# Tuning a nanobody against a bacterial fibronectin type III domain protein

The target, a bacterial fibronectin type III domain-containing protein, has this sequence: MTRLNLITLAAMANAPAPPKGVTIEGAVTPNTTLKWQAQSGAAAYRVWWRSTTAPQWQHSRWVAADAMPANQLTLSNIVIDDWFFGVSAVSADGYESPVVFPGDPGSF

The starting binder, a 124-residue nanobody, has this one: QVQLQESGGGLVQPGGSLRLSCAASGRTSSIYVMGWFRQAPGKGREFVASILSNVGLTDYTDSVKGRFTISRDNAKNTMYLQMNNLKPEDTATYYCARNEGGIGSRDPEGYDHWGQGTQVTVSS

Co-folded model of the target and the binder:
């Protein structure tokens, strides 16, 4: 086991699992709605987006795990076709999962 | 309705410290995000730091990491910003902001309520 592998394993052991069931909707509105499945151990989620021409994530928002409505976020005036999106889960101690891209629906 | 009142601003020398406070009153939610933004003359409001109420998760802009610490006291419904090793570029009007839905953002548009601002001036 390399030193890097040990540090990576400790971080993954403390982070929640990556969000599952990440979906995206926005076909008939200037807004984009992301939804995901609740993750055990998540205190919050972070929703990321970037222009389709940008090499790195540009924007993010926190969503508390107990925010209402549950496990979703609508981004006003963010047109779905102009952006790439992702969601990560964050533990109470601040450990963050990998960012997951939306699969269904609204994905090809 | 939520009202926010900042305090603790002032004039300080480079390298000095200040502690800002933001007291919230009115009908407040137990799930909220509070943050600090700052605005220098001729510029837009810049994100400084935020905190999520239920677990104390924090976010900081890069230029203040290691120097500023955000915290809250839920019993007093008050958020704090401890500012250490202050630099002239930290000079600005500091605003506290609050989102009642547990949605945090680095953009000012993500916040429902704002304070009146408190001036921080760092000069020799």
């Amino acid at each position: 086991m390399t030193r890097l592998n040990l540090i990576t394993l400790a971080a993954m052991a403390n982070a929640p699992a990556p969000p599952k069931g990440v979906t995206i909707e926005g076909a008939v509105t200037p807004n984009t709605t992301l939804k995901w499945q609740a993750q055990s151990g998540a205190a919050a989620y972070r929703v990321w987006w970037r222009s389709t021409t940008a090499p790195q994530w540009q924007h993010s928002r926190w969503v508390a795990a107990d925010a209402m409505p549950a496990n979703q976020l609508t981004l006003s005036n963010i047109v779905i076709d102009d952006w790439f999106f992702g969601v990560s889960a964050v533990s109470a101690d601040g450990y963050e999962s990998p960012v997951v891209f939306p699969g269904d629906p609204g994905s090809f | 309705q939520v009202q926010l009142q900042e305090s603790g601003g002032g004039l300080v020398q480079p390298g000095g410290s200040l502690r800002l406070s933001c007291a919230a009153s009115g009908r407040t939610s137990s799930i909220y995000v509070m943050g600090w933004f700052r605005q220098a003359p001729g510029k837009g409001r810049e994100f400084v730091a935020s905190i999520l109420s239920n677990v104390g998760l924090t976010d900081y802009t890069d230029s203040v990491k290691g120097r500023f610490t955000i915290s809250r006291d839920n019993a007093k419904n008050t958020m704090y910003l401890q500012m250490n090793n202050l630099k002239p570029e930290d000079t600005a009007t500091y605003y506290c902001a609050r989102n009642e839905g547990g949605i945090g953002s680095r953009d000012p548009e993500g916040y429902d309520h704002w304070g009146q601002g408190t001036q921080v001036t760092v000069s020799s």

The site centers on the target strand from R61 to A64 and the loop that follows at D66. Target A43, L73, V90 and A92 lie nearby. The binder's CDR3 forms backbone hydrogen bonds with the strand, CDR2 packs alongside, and CDR1 reaches the loop.

All structures and binding effects here are predictions from modelled interfaces, with nothing measured. Each round mutates the baseline, the best design so far. Residues belong to the binder unless assigned to the target, and numbering is sequential along each chain, not an antibody scheme.

## Along the target's central strand

Round 1 makes I31V in CDR1, where isoleucine packs on target D66. The mutation is predicted to leave affinity about the same, so the baseline stays. Valine keeps the contact, suggesting that the extra carbon adds little. I103 and S105 lose their packing on target V63 and R61, respectively, at no evident cost.

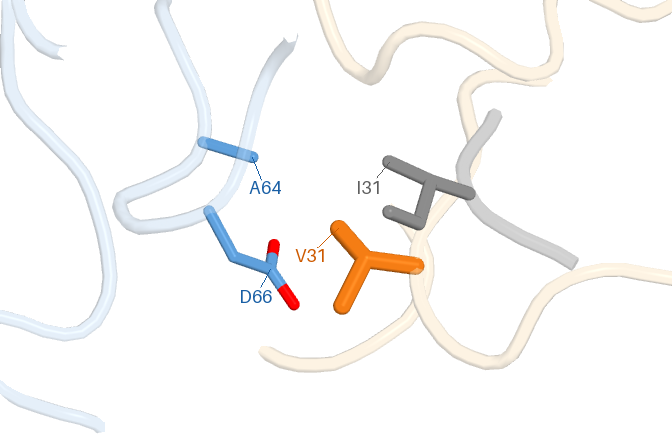
I31V beside target A64 and D66, with the old side chain gray, the new one orange and target residues blue. Only one of the repeated predictions is pictured each time, with dashes for its possible hydrogen bonds; a bond that most other predictions lack is treated as absent in the text.

For round 2, consider I103W in CDR3, where isoleucine rests on target V63 and L73. Predicted affinity is lowered, and the mutation is dropped. The model cannot place the binder reliably, perhaps because tryptophan is too bulky for this hydrophobic patch.

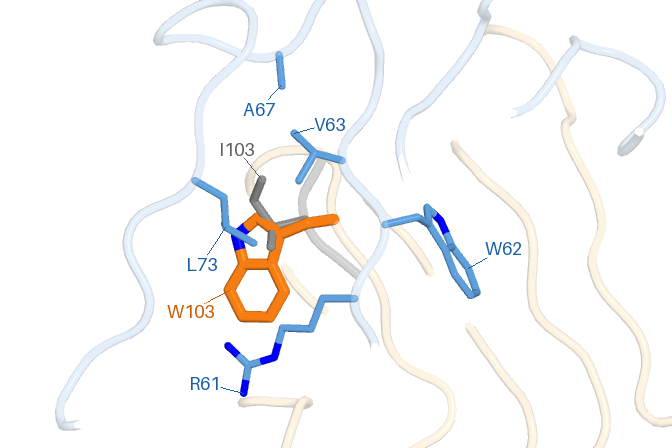
I103W with target R61, W62, V63, A67 and L73.

Round 3 combines G102R+G104S+R106K in CDR3. The glycines hydrogen-bond backbone to backbone with target A64 and W62, respectively, while R106 grazes target S60. This is probably a worse binder, and it is set aside with its pose uncertain. Arginine might crowd the backbone pairing at 102, but the mutations cannot be judged separately.

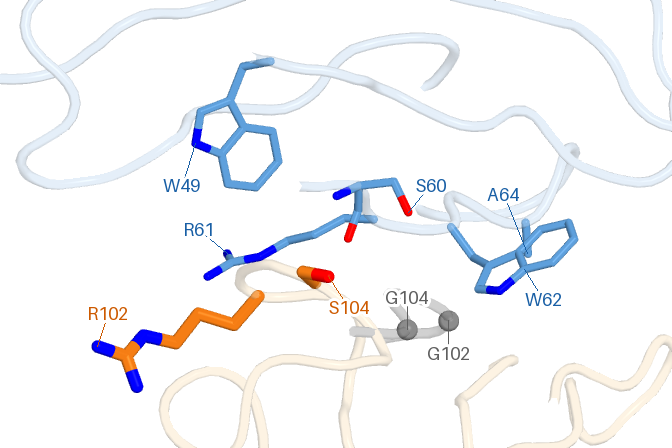
G102R and G104S laid onto the earlier pose, with target S60, R61, W62 and A64.

Round 4 tries I31V+L57E+G101S. I31 contacts target D66, L57 in CDR2 packs on target W62 and V90, and G101 in CDR3 brushes target A67. Carrying these, the binder is expected to be weaker than the baseline, which stands. No clear pose emerges. Since I31V alone is neutral, suspicion falls on the others, especially a charge placed against nonpolar side chains at 57.

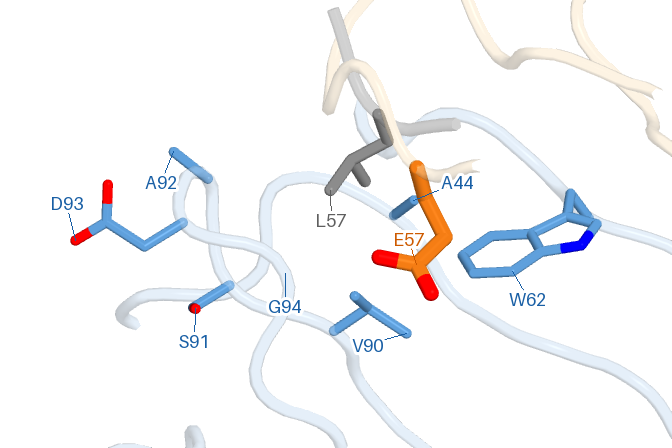
L57E with target A44, W62, V90 and A92.

Round 5 brings L52K+D59G+G104L. In CDR2, L52 packs on target A64 and D59 on target W62, whose backbone pairs with G104. Predicted binding deteriorates, and the set is discarded. The binding geometry is unresolved, though a charge at 52, lost packing at 59 or bulk at 104 could each contribute.

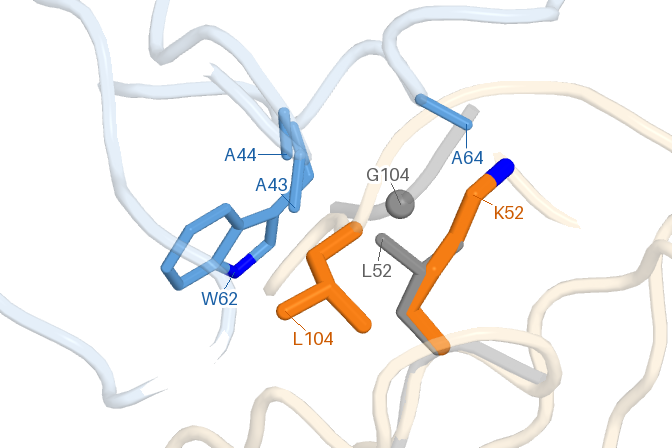
L52K and G104L laid onto the earlier pose, with target A43, A44, W62 and A64.

Round 6 makes S105A in CDR3, where serine lies against target R61. In terms of modelled binding, this is a step backward, so serine stays. No dependable pose remains. The hydroxyl may support the shape of CDR3, though the contacts do not show this.

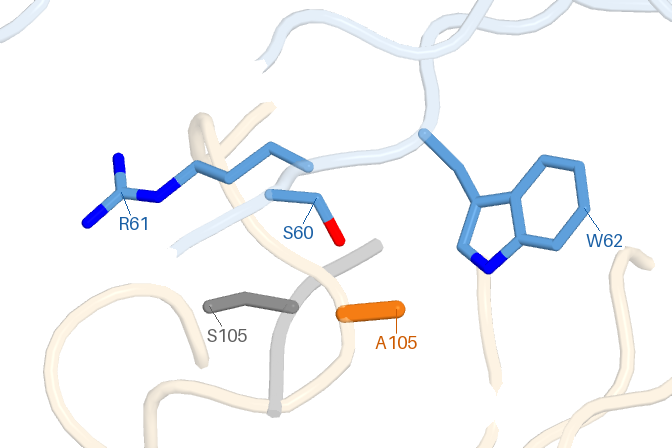
S105A laid onto the earlier pose, with target S60, R61 and W62.

## CDR3 position 101

Round 7 introduces G101R at the glycine that only skims target A67. The mutation is predicted to boost affinity greatly, and it becomes the baseline. R101 forms a backbone-to-backbone hydrogen bond with target M68, while I103 and S105 lose their packing. Since the new bond uses the main chain, arginine may help by favoring a suitable loop conformation.

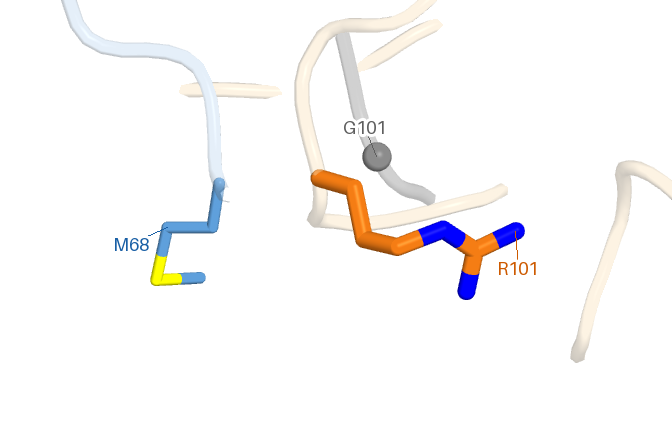
G101R beside target M68.

For round 8, consider R101Y, which replaces the residue bonded to target M68. Predicted affinity falls sharply, so arginine stays. Tyrosine loses the bond and makes only glancing contact with target A67 and M68. Size alone is apparently not enough, and a flexible side chain may fit where a rigid ring does not.

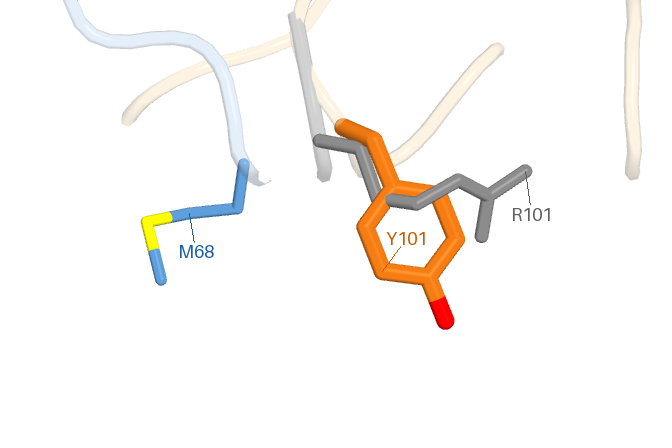
R101Y beside target M68.

## CDR2 and its CDR3 neighbors

Round 9 pairs L52W+R106E. L52 packs on target A64, and R106 now rests against the like-charged target R61. This is probably a much worse binder, and it is not kept. The model finds no convincing pose. Charge reversal looks sensible on paper, but tryptophan may overfill position 52, or R106 may have a structural role.

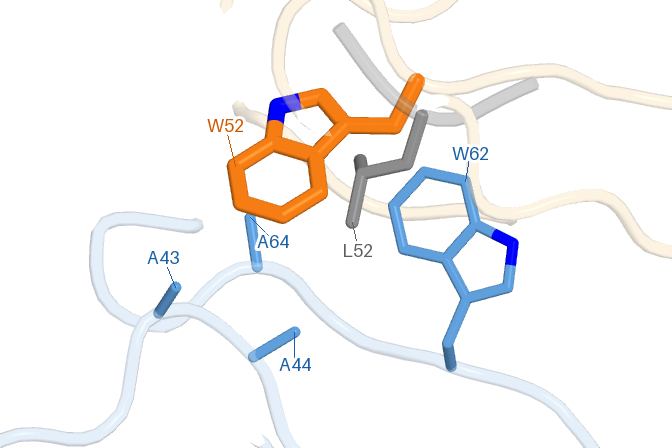
L52W with target A43, A44, W62 and A64.

Round 10 makes G56P at a CDR2 glycine with no lasting target contact. Carrying it, the binder is expected to be weaker, and the baseline holds. Proline just grazes target A92, so in this background it may restrict the backbone without earning useful packing.

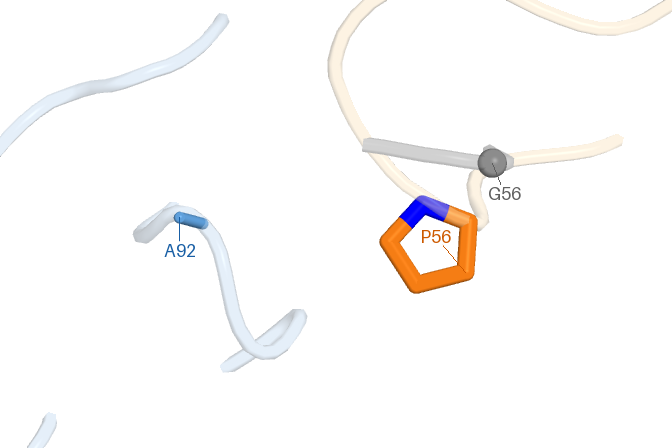
G56P beside target A92.

Round 11 tries S50R+L57H in CDR2. S50 has no regular target contact, while L57 packs on target W62 and V90. Predicted binding deteriorates badly, and the pair is dropped without a reliable pose. Histidine may be too polar for that surface, or arginine too large for position 50.

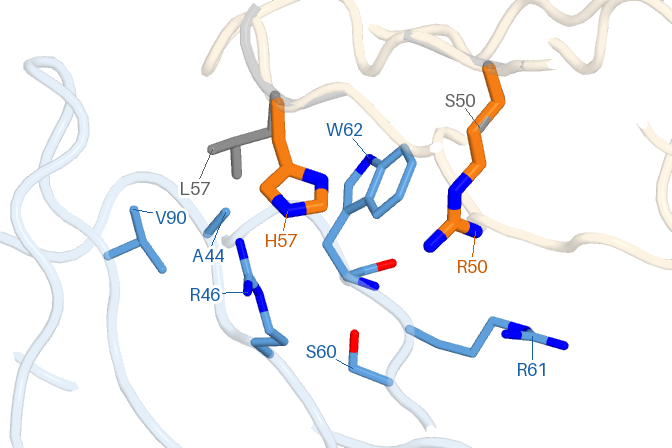
L57H and S50R laid onto the earlier pose, with target R46, R61, W62 and V90.

Round 12 combines S50R+I103L. S50 is free of steady target contact, and I103 now sits loosely near target W62, V63, A67, M68, P69 and L73. In terms of modelled binding, this is a large step backward, and the baseline stays. The pose is again uncertain. S50R is common to both of these losses, which makes it suspect without clearing I103L.

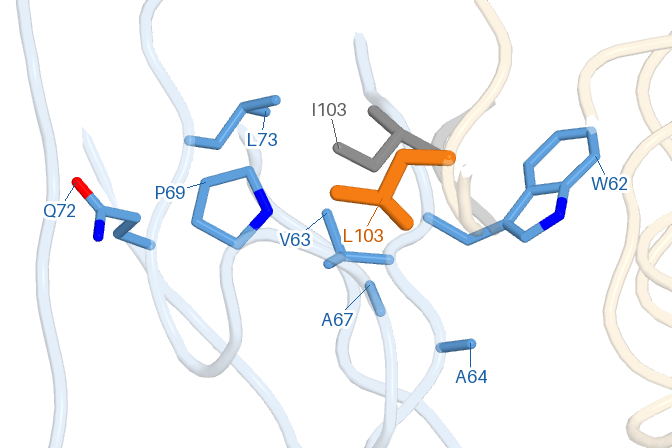
I103L laid onto the earlier pose, with target W62, V63, A67, P69 and L73.

## Around target D66 and A43

Round 13 brings S30R+I31S+G104S. S30 in CDR1 has no stable target contact, I31 packs on target D66, and G104 pairs with the backbone of target W62. The mutations are predicted to boost affinity, and all enter the baseline.

R30 hydrogen-bonds to the backbone of target D66 and packs on target M68. S31 bonds to target D66 through both backbone and side chain, a natural match for aspartate. S104 keeps the backbone pairing with target W62, adds a side-chain bond to that backbone and packs on the residue. I103 also regains target V63. The credit cannot be divided, but round 3 evidently did not show that serine is unusable at 104.

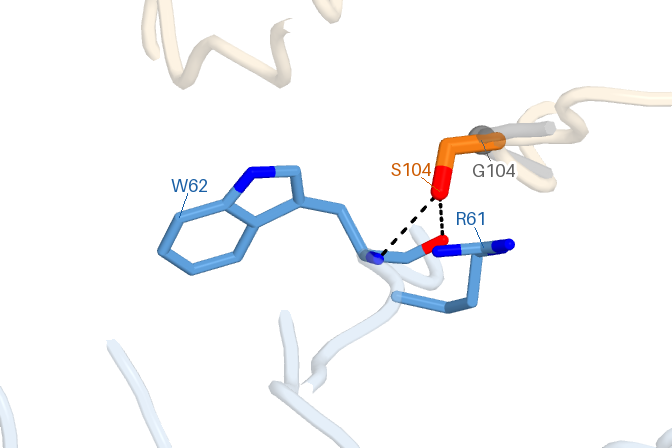
G104S with target R61 and W62.

For round 14, consider N54K in CDR2, where asparagine hydrogen-bonds to the backbone of target A43. Predicted affinity is neither clearly raised nor lowered, so N54 stays. Lysine forms a salt bridge with target D66 instead, but such pairs often add little when exposed to water.

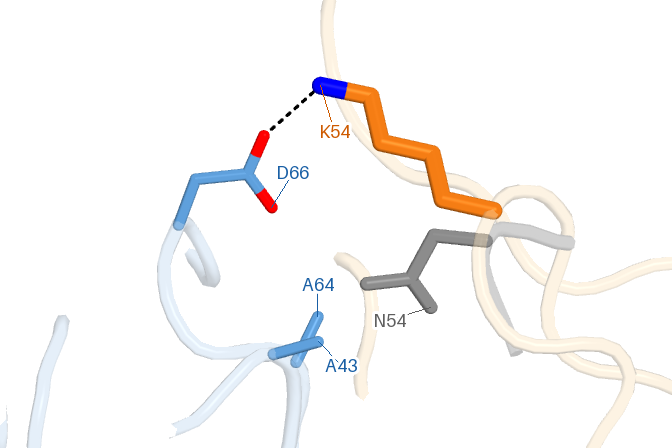
N54K with target A43, A64 and D66.

Round 15 makes S31Y at the serine bonded to target D66. This is probably a worse binder, and serine is retained. Tyrosine packs on target A43, A64 and D66, but the hydrogen bonds vanish, and N54 and V55 lose contact with target A43. The ring's added packing apparently cannot replace a close polar fit.

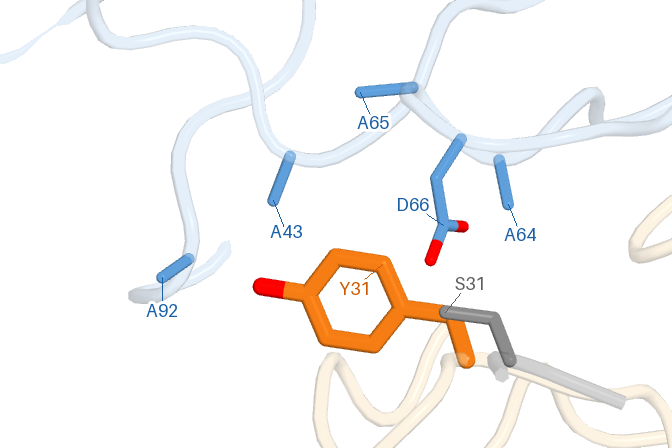
S31Y with target A43, A64, A65 and D66.

Round 16 tries N54W, again at the residue bonded to target A43. Carrying it, the binder is expected to be little different, and the baseline is unchanged. Tryptophan finds no consistent target contact, while S104 gains a backbone hydrogen bond to target R61. With lysine also tolerated, the asparagine's bond seems dispensable.

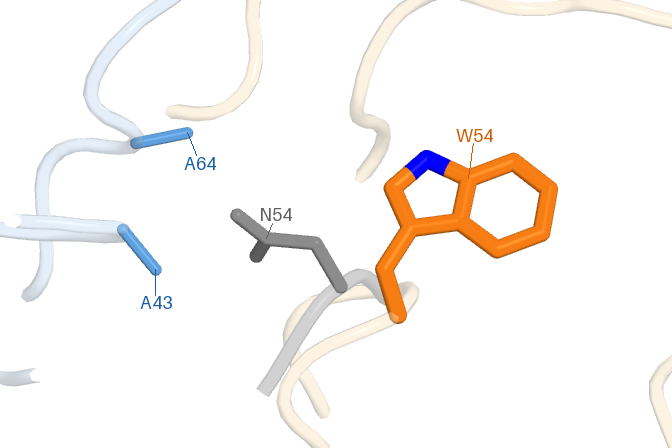
N54W with target A43 and A64.

## The W62 face of the target and its rim

Round 17 pairs L52F+R106L. L52 packs on target A64, and R106 lies against target R61. Predicted binding deteriorates steeply, so neither is kept. F52 spreads over target W62, V63 and A64, and D59 gains a hydrogen bond to target W62. However, L106 loses steady contact, and the bonds from N54 to target A43 and from T58 to target W62 disappear. Either the ring shifts CDR2 or arginine matters at 106 despite its charge, and this pair cannot tell us which.

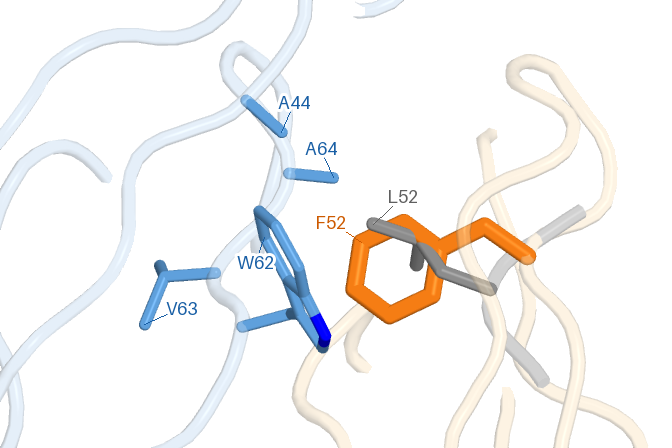
L52F with target A44, W62, V63 and A64.

Round 18 combines G56P+G110E, in CDR2 and CDR3, where neither glycine has a steady target contact. In terms of modelled binding, this is an improvement, and it becomes the baseline. P56 packs on target D93 and G94, V33 and L52 gain packing on target W62, and R101 settles against target M68. L57 loses target V90, and the N54 and T58 bonds go, so losing those bonds need not be costly.

E110 itself makes no lasting target contact. Because G56P alone was unfavorable in round 10, its value may depend on E110, on the mutations from round 13, or on both.

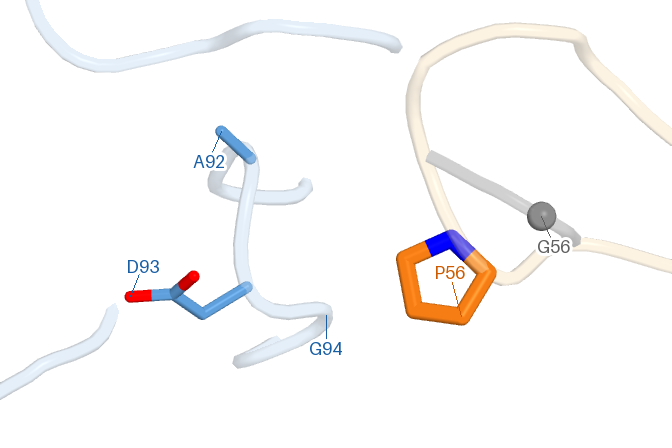
G56P with target A92, D93 and G94.

Round 19 tries S31N+L52R+V55Y. S31 bonds to target D66, L52 packs on target W62 and A64, and V55 in CDR2 packs on target A43. The mutations are predicted to compromise affinity severely, and the baseline stands. No trustworthy pose results. Each enlarges a contacting residue, and arginine adds charge at a nonpolar patch, but the cause is not isolated.

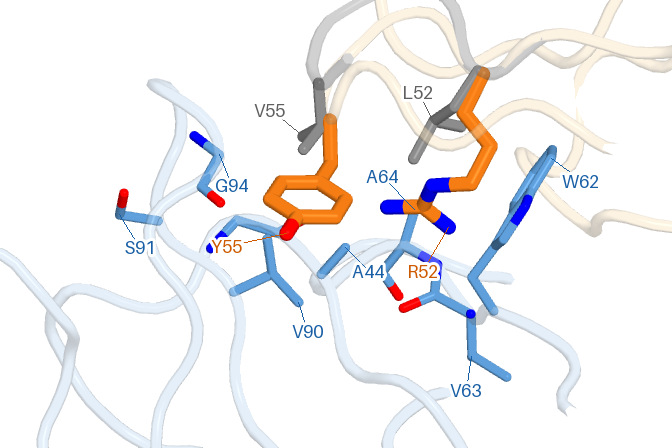
V55Y and L52R laid onto the earlier pose, with target A43, A44, W62 and A64.

## What the target wants

The best design comes from round 18 and carries S30R+I31S+G56P+G101R+G104S+G110E. It is predicted to bind far better than the start, with a confidently modelled interface.

Its sequence is: QVQLQESGGGLVQPGGSLRLSCAASGRTSRSYVMGWFRQAPGKGREFVASILSNVPLTDYTDSVKGRFTISRDNAKNTMYLQMNNLKPEDTATYYCARNERGISSRDPEEYDHWGQGTQVTVSS

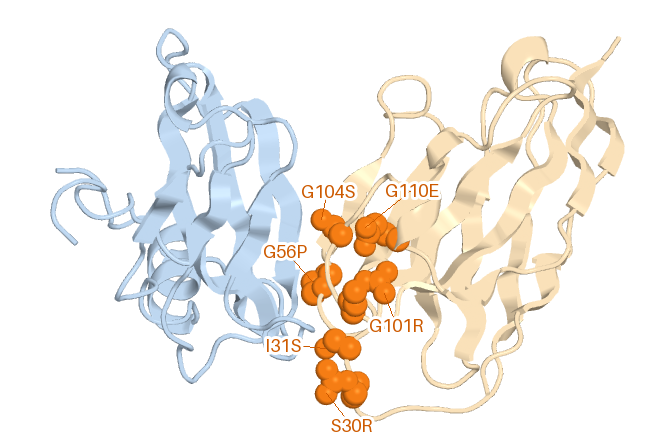
The final complex, with the target pale blue, the binder pale orange and side chains that differ from the start as orange spheres.

The predictions favor a CDR3 that follows the target's backbone, with R101 bonding to target M68, G102 to target A64, and a small residue at 104, here serine, to target W62. Arginine at 101 is the only gain traced to a single mutation. Isoleucine suits position 103, and serine suits 105.

At target D66, they favor hydrogen-bond donors, with a long arginine at 30 and a small serine at 31. The surface formed by target A43, W62 and A64 appears to want compact hydrophobic partners such as V33, L52, V55 and L57. Proline at 56 is favored only in its final context, alongside E110, while position 54 is permissive.

The predictions discourage aromatic rings at 31, 101 and 103. They also caution against arginine at 50, bulk or charge at 52, polar residues at 57 and replacing R106, although those changes appear only in combinations.